Designing a minibinder against a Verrucomicrobiota phosphocarrier protein

The target phosphocarrier protein: MSIQKELTIRNKMGMHARPAAQFVKRASKYQCDVWVEKDDEPVNGKSIMGLMMLAAGRGETIKIIADGSDAEAAVADLEELVTSGFGDSE

The starting binder, 89 residues long: GPSSFFDFSDEELLRELEAFAEELKRRAENGEDEEEVIKKIESFKDVLRDVKEEFKGEEGSDDISDALSGLLSMADEILEKLKRRERNQ

The two are predicted to dock like this:
């Protein structure tokens, strides 16, 4: 089962090292494959190196792609993380 | 207790960064895809600066901060060698 969701980065500093780590930690709870895409360039959503090299900044759009039995739960969890600005208060 | 950057370990993060740096160095020395390697080194330097900033001021992080500075220095050396070759061709 494949689920896709397009999201806009809201936190001031974007997906830097700590937000990337938070994303990987949450994605790794799920059995499904998780990919993150910016500008049609997919990276493994469970790879900290991949996410850091993605360099998604504030206002940029990413697409979360999850494929597996728990893909819906994974996308919902990751959507909440991204839309909350990775816990950043601005 | 002290918090880590990940649930895994700071050692795993550093190991991944070191492995990526060694691969870029190997490609640079072999002359493979120099333009792509230059772009990757520049992006990698941004990653290293970002990670180093995240550890700034944290207790017990001096060793990893020093290692990140060493990786930045190595990236600069590789980049300068590649850019010098470009100018000489």
């Amino acid at each position: 089962m494949s689920i896709q969701k397009e999201l806009t980065i809201r936190n001031k500093m974007g997906m830097h090292a700590r937000p990337a780590a938070q994303f990987v930690k949450r994605a790794s709870k799920y059995q499904c494959d998780v990919w993150v895409e910016k500008d049609d360039e997919p990276v493994n959503g469970k790879s900290i190196m991949g996410l850091m090299m993605l360099a998604a900044g504030r206002g940029e759009t990413i697409k979360i792609i999850a494929d597996g039995s728990d893909a819906e739960a994974a996308v919902a969890d990751l959507e909440e993380l991204v839309t909350s600005g990775f816990g950043d208060s601005e | 207790g002290p918090s880590s950057f990940f649930d895994f370990s700071d050692e795993e993060l550093l190991r991944e960064l070191e492995a990526f740096a060694e691969e870029l160095k190997r490609r640079a020395e072999n002359g493979e895809d120099e333009e792509e390697v230059i772009k990757k080194i520049e992006s990698f330097k941004d990653v290293l600066r970002d990670v180093k900033e995240e550890f700034k001021g944290e207790e017990g992080s001096d060793d990893i901060s020093d290692a990140l500075s060493g990786l930045l220095s190595m990236a600069d050396e590789i980049l300068e060698k590649l850019k010098r070759r470009e100018r000489n061709q």

The site centres on a hydrophobic helical stretch of the target, comprising Ile48, Met49, Gly50, Met52 and Met53, flanked by Ser47 and Ala55 in loops. The target also presents His16 in a loop, Ala17, Arg18, Ala21, Val24 and Lys25 on a helix, and Glu41 on a strand. The starting binder meets this surface with its N-terminal loop and first two helices. All structures and outcomes here are computed, and none is measured.

1. The swap p.Glu86Val changes a residue in binder helix 3 that has no stable contact with the target. With it installed, the design is predicted to be a superior binder, and it becomes the current lead. Valine makes no lasting contact either, so the interface does not explain the gain.

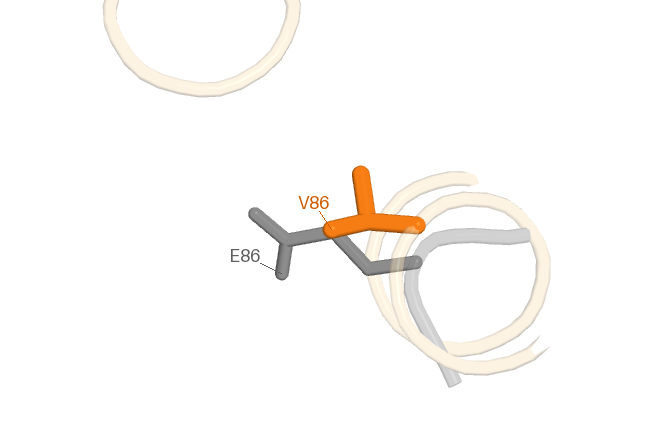
The p.Glu86Val swap, with the old side chain gray and the new one orange; target residues, blue in close-ups, are too distant to appear. These views use one predicted model apiece and draw its polar contacts as dashes; the text counts only contacts that most of the models share.

2. This round combines p.Glu16Arg in helix 1 with p.Ser43Ala and p.Glu54Lys in helix 2. Glu16 rests against target Ile48 and Ser43 against target Met53, while Glu54 hydrogen-bonds to target His16 and forms a salt bridge with Arg18. The variant is predicted to rank far below the current lead. It cannot be placed reliably on the target. Lysine may be repelled by target Arg18, but the three effects cannot be separated.

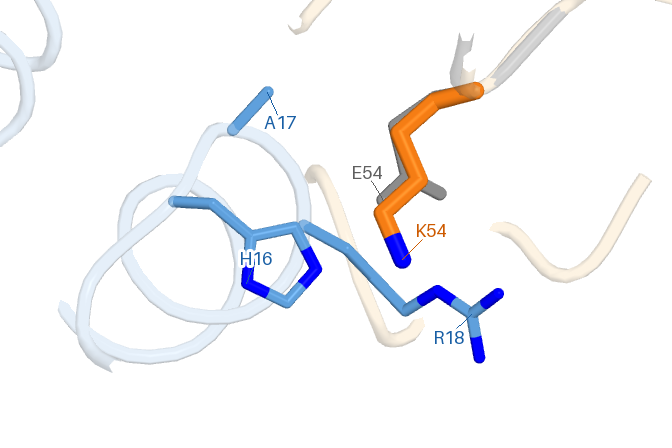
The p.Glu54Lys swap beside target His16, Ala17 and Arg18.

3. On its own, p.Glu54Tyr replaces the binder's partner for target His16 and Arg18. The variant is predicted to engage the target less strongly than the current lead. No dependable binding geometry emerges. A reasonable inference is that this basic edge prefers a carboxylate to a neutral ring.

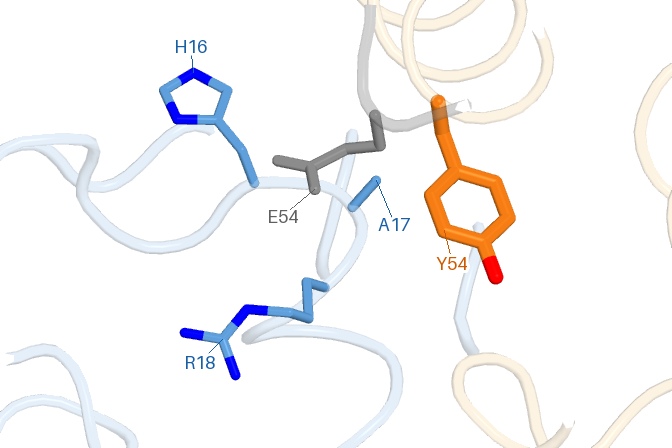
The p.Glu54Tyr swap beside target His16, Ala17 and Arg18.

4. Helix 2 receives p.Glu36Tyr and p.Ser43Ile. Glu36 has no regular partner, and Ser43 touches target Met53. The modelled interaction gains a great deal of strength, and this variant becomes the current lead. Tyr36 lies against target Glu41 and hydrogen-bonds to it, while Ile43 covers target Met53 and Ala55. Binder Lys40 gains a salt bridge to Glu41, and binder Glu16 and Asp50 reach target Met49 and Ala17, respectively. Binder Phe8 lets go of target Ala21, and binder Phe44 of Met49. Replacing an acid near Glu41 and burying more hydrophobic surface could both help.

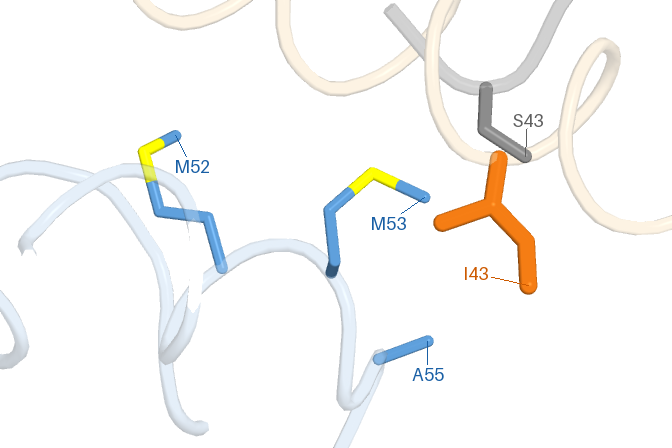
The p.Ser43Ile swap with target Met52, Met53 and Ala55.

5. The swaps p.Leu17His in helix 1 and p.Phe44Leu in helix 2 alter residues that lie against target Met49 and Met53, respectively. Together they are expected to make a much looser binder than the current lead. Its position on the target is uncertain. Polar histidine plausibly suits the greasy methionine poorly, although neither swap is tested alone.

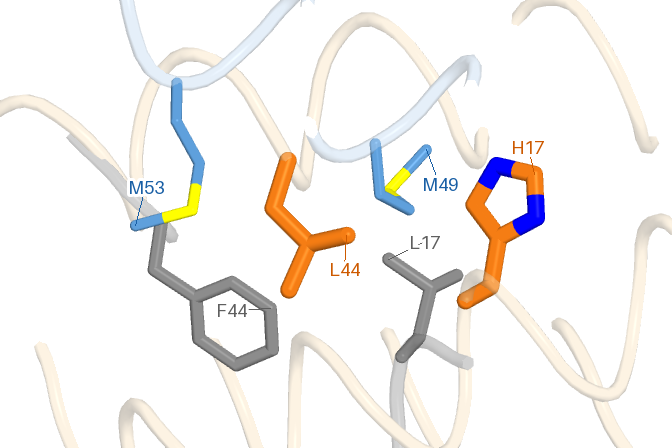
The p.Leu17His and p.Phe44Leu swaps with target Met49 and Met53.

6. This round pairs p.Phe6Met with p.Ile43Gly. Phe6, in the binder's loop, touches target Ala21 and Ile48, and Ile43 covers target Met53 and Ala55. For this pair, the prediction is much looser binding. The model settles on no convincing complex. Glycine removes a packing side chain and tends to destabilize helices, and losing the loop's aromatic ring may add to the cost.

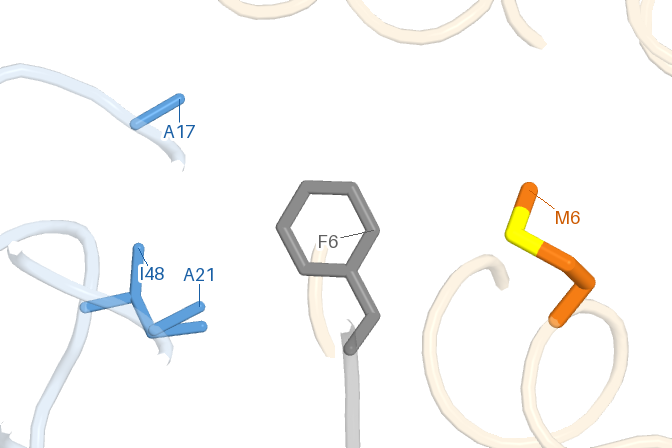
The p.Phe6Met swap with target Ala17, Ala21 and Ile48.

7. The swap p.Glu16Gln neutralizes a residue that now hydrogen-bonds to target Ser47 and leans on Met49. With it installed, the design is predicted to be inferior to the current lead. Gln16 only grazes target Ile48 and Met49, and binder Asp50 loses contact with target Met52. Since glutamine is nearly the same size, the carboxylate probably matters, perhaps as the stronger acceptor for Ser47.

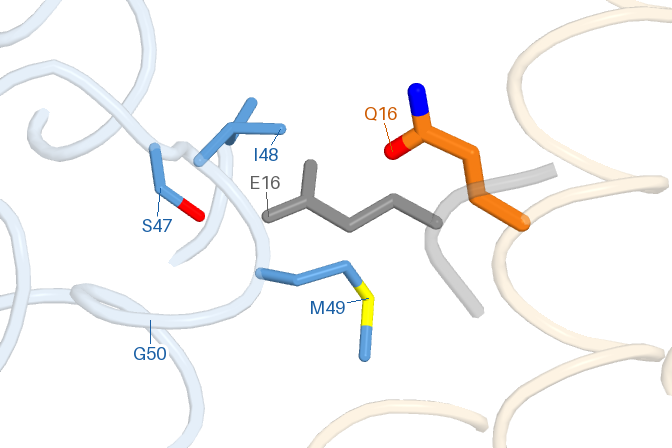
The p.Glu16Gln swap with target Ser47, Ile48, Met49 and Gly50.

8. Here p.Leu17Ser changes a contact with target Met49, and p.Ile43Leu changes the residue over target Met53 and Ala55. The computed ranking puts this binder below the current lead. Leu43 keeps both partners, but Ser17 hardly reaches Met49. Binder Glu16 and Phe20 add contacts around target Ser47 to Gly50, while binder Asp50 loses target Ala17 and Met52. A polar residue beside Met49 may be responsible, though the altered branching at binder position 43 could contribute.

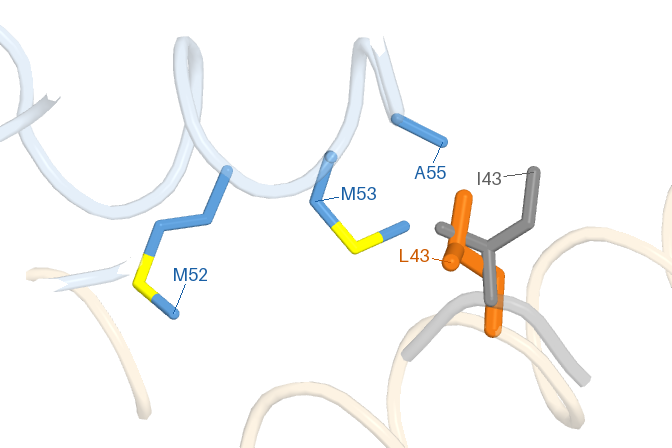
The p.Ile43Leu swap with target Met52, Met53 and Ala55.

9. The swaps are p.Phe5Leu, p.Glu16Met and p.Tyr36Phe. Loop residue Phe5 lies against target Arg18, while Glu16 and Tyr36 hydrogen-bond to target Ser47 and Glu41, respectively. The variant is predicted to engage the target far less strongly than the current lead. The binder shifts, leaving Leu5 and Phe36 without stable contacts and Met16 just brushing target Ile48 and Met49. Binder Ile43 also loses target Ala55, and Asp50 loses target Ala17. The missing hydrogen bonds may have helped hold the helices in register.

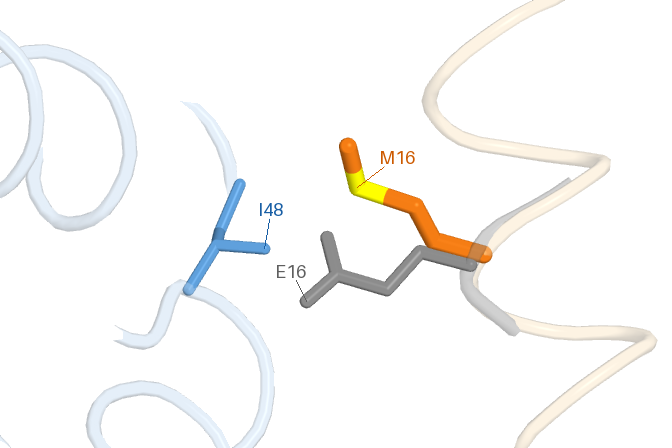
The p.Glu16Met swap near target Ile48.

10. This round combines p.Glu16Met, p.Leu17Gln and p.Ile43Asn. Glu16 bonds to target Ser47, both it and Leu17 touch target Met49, and Ile43 sits over target Met53 and Ala55. The modelled interaction loses much of its strength against the current lead. No trustworthy arrangement is found. The likely costs are a lost hydrogen bond and two polar amides facing methionines.

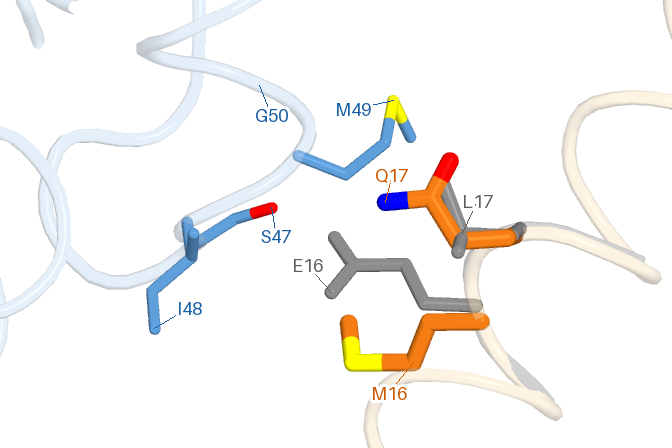
The p.Glu16Met and p.Leu17Gln swaps with target Ser47, Ile48, Met49 and Gly50.

11. The swaps p.Tyr36Asn and p.Glu54Trp lie toward opposite ends of helix 2. Tyr36 bonds to target Glu41, and Glu54 in the current lead rests on target Ala17. The pair is expected to make a far looser binder. Asn36 has no steady partner, whereas Trp54 spreads across target Ala17, Ala21 and Ile48, and binder Val47 loses target Met53. Asparagine is probably too short to reach Glu41, and tryptophan's bulk may disturb nearby packing despite its added contacts.

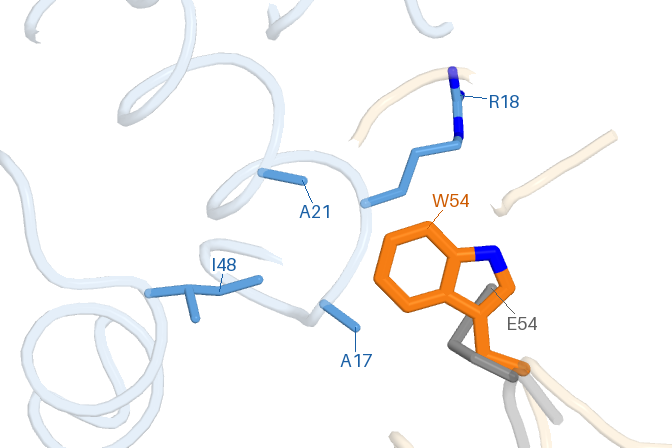
The p.Glu54Trp swap with target Ala17, Arg18, Ala21 and Ile48.

12. Next come p.Phe6Met, p.Phe44Asp and p.Val47Ile. Phe6 touches target Ala21 and Ile48, Phe44 touches target Met53, and Val47 in helix 2 meets target Met52 and Met53. For this trio, the prediction is much looser binding than the current lead's. The complex is too uncertain for contacts to be read. Burying aspartate's charge against Met53 is a plausible cause, but the other swaps may share the blame.

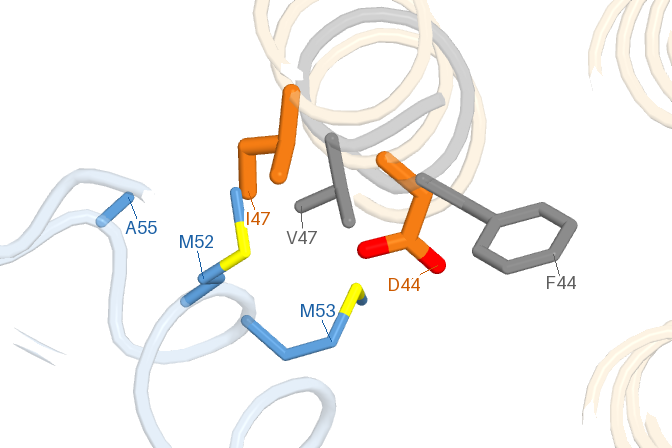
The p.Val47Ile and p.Phe44Asp swaps with target Met52, Met53 and Ala55.

13. The swap p.Phe20Tyr adds a hydroxyl to the helix 1 ring that spans target Met49 and Met53. With it installed, the design is predicted to be a roughly equivalent binder, and the current lead stays. Tyr20 keeps both methionines, while neighbouring contacts show a mix of gains and losses. The ring seems to do the work.

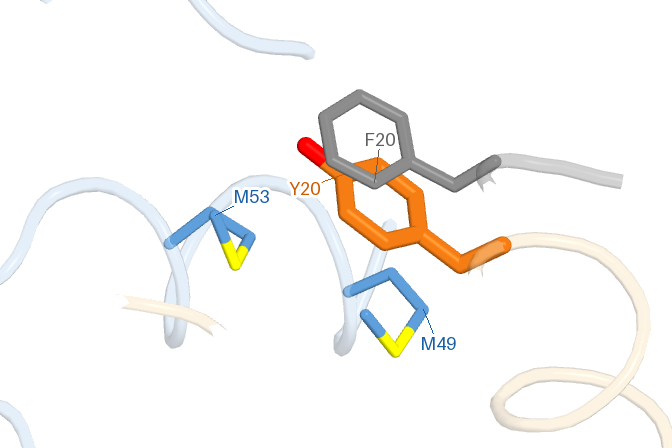
The p.Phe20Tyr swap with target Met49 and Met53.

14. Here p.Tyr36His changes a partner of target Glu41, and p.Val47Ala changes a residue against target Met52 and Met53. The binder is predicted to rank far below the current lead. His36 only skims Glu41, Ala47 touches target Met49 and Met52 but not Met53, and binder Glu54 leaves target Ala17. Both replacements may simply lack the reach of the originals.

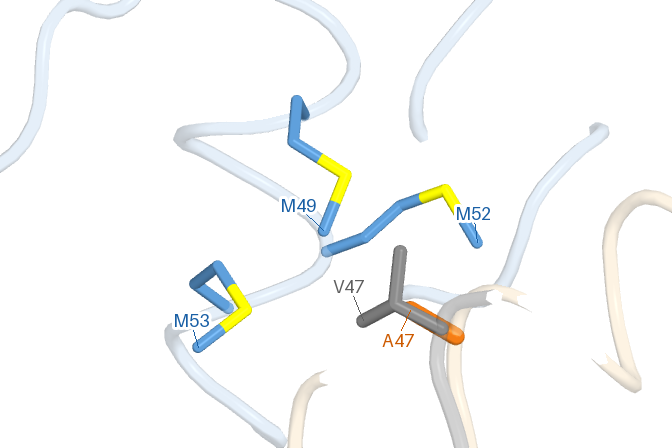
The p.Val47Ala swap with target Met49, Met52 and Met53.

15. The swap p.Leu48Ile alters a residue in binder helix 2 with no persistent target contact. The variant is predicted to engage the target about as strongly as the current lead, and it is not carried forward. The isoleucine also stays out of the interface, which probably explains why so conservative a change matters little.

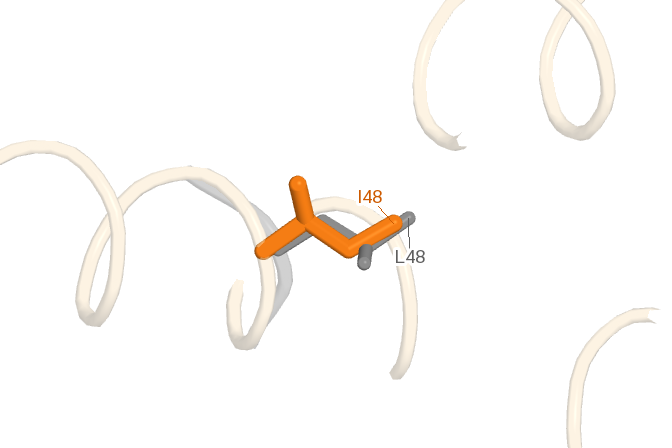
The binder's p.Leu48Ile swap, with no target residue near enough to draw.

16. This round combines p.Leu17Ala, p.Phe44Leu and p.Asp66Arg. Leu17 touches target Met49, Phe44 touches target Met53, and Asp66 in helix 3 has no stable target contact. The modelled interaction gains strength, and the variant becomes the current lead. Binder Ala17 and Leu44 keep their methionine partners, and Arg66 finds no target partner. Binder Phe8, Phe20 and Val47 newly reach target Val24, Gly50 and Met49, respectively. Smaller nonpolar side chains may let the surfaces settle together, though no swap can be credited alone. Because Leu44 is tolerated here, histidine becomes the likelier culprit in round 5.

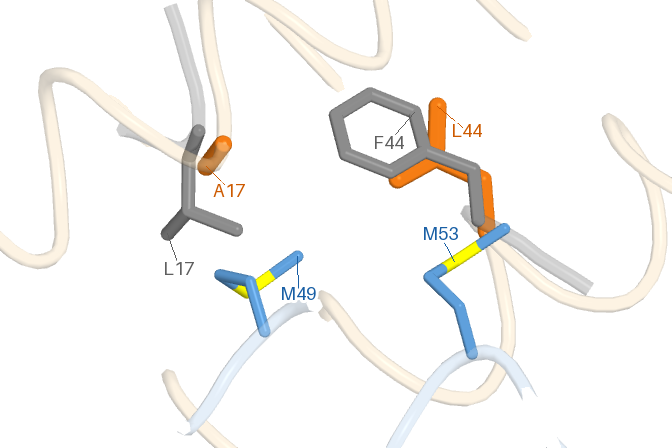
The p.Phe44Leu and p.Leu17Ala swaps with target Met49 and Met53.

The best design overall comes from round 16 and carries p.Leu17Ala, p.Glu36Tyr, p.Ser43Ile, p.Phe44Leu, p.Asp66Arg and p.Glu86Val. Its interface is modelled with confidence, and it is predicted to bind far better than the starting design.

Its sequence: GPSSFFDFSDEELLREAEAFAEELKRRAENGEDEEYVIKKIEILKDVLRDVKEEFKGEEGSDDISRALSGLLSMADEILEKLKRRVRNQ

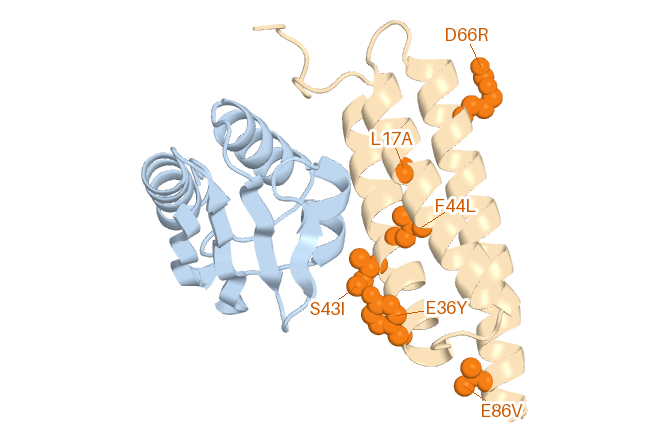
The whole final complex, with the target pale blue, the binder pale orange and side chains that differ from the start as orange spheres.

The predictions favor a fitted nonpolar surface over target Met49, Met52 and Met53. On the binder, that means an aromatic ring at position 20, isoleucine at 43, valines at 47 and 51, and alanine at 17 paired with leucine at 44. The binder's loop extends this surface with Phe5, Phe6 and Phe8, while its Asp7 pairs with target Lys25. Several of these choices are tested only in combination, and positions 7, 8 and 51 are never varied.

Around the rim, the predictions favor matched polar groups: binder Glu16 for target Ser47, binder Tyr36 and Lys40 for target Glu41, and binder Glu54 for target Arg18. Single swaps support the two glutamates most directly. The designs predicted to bind worse give up these partners, put polar or charged residues at binder positions 17, 43 or 44, shrink 43 or 47, or replace the rings at 5 or 6, so these are the changes to avoid.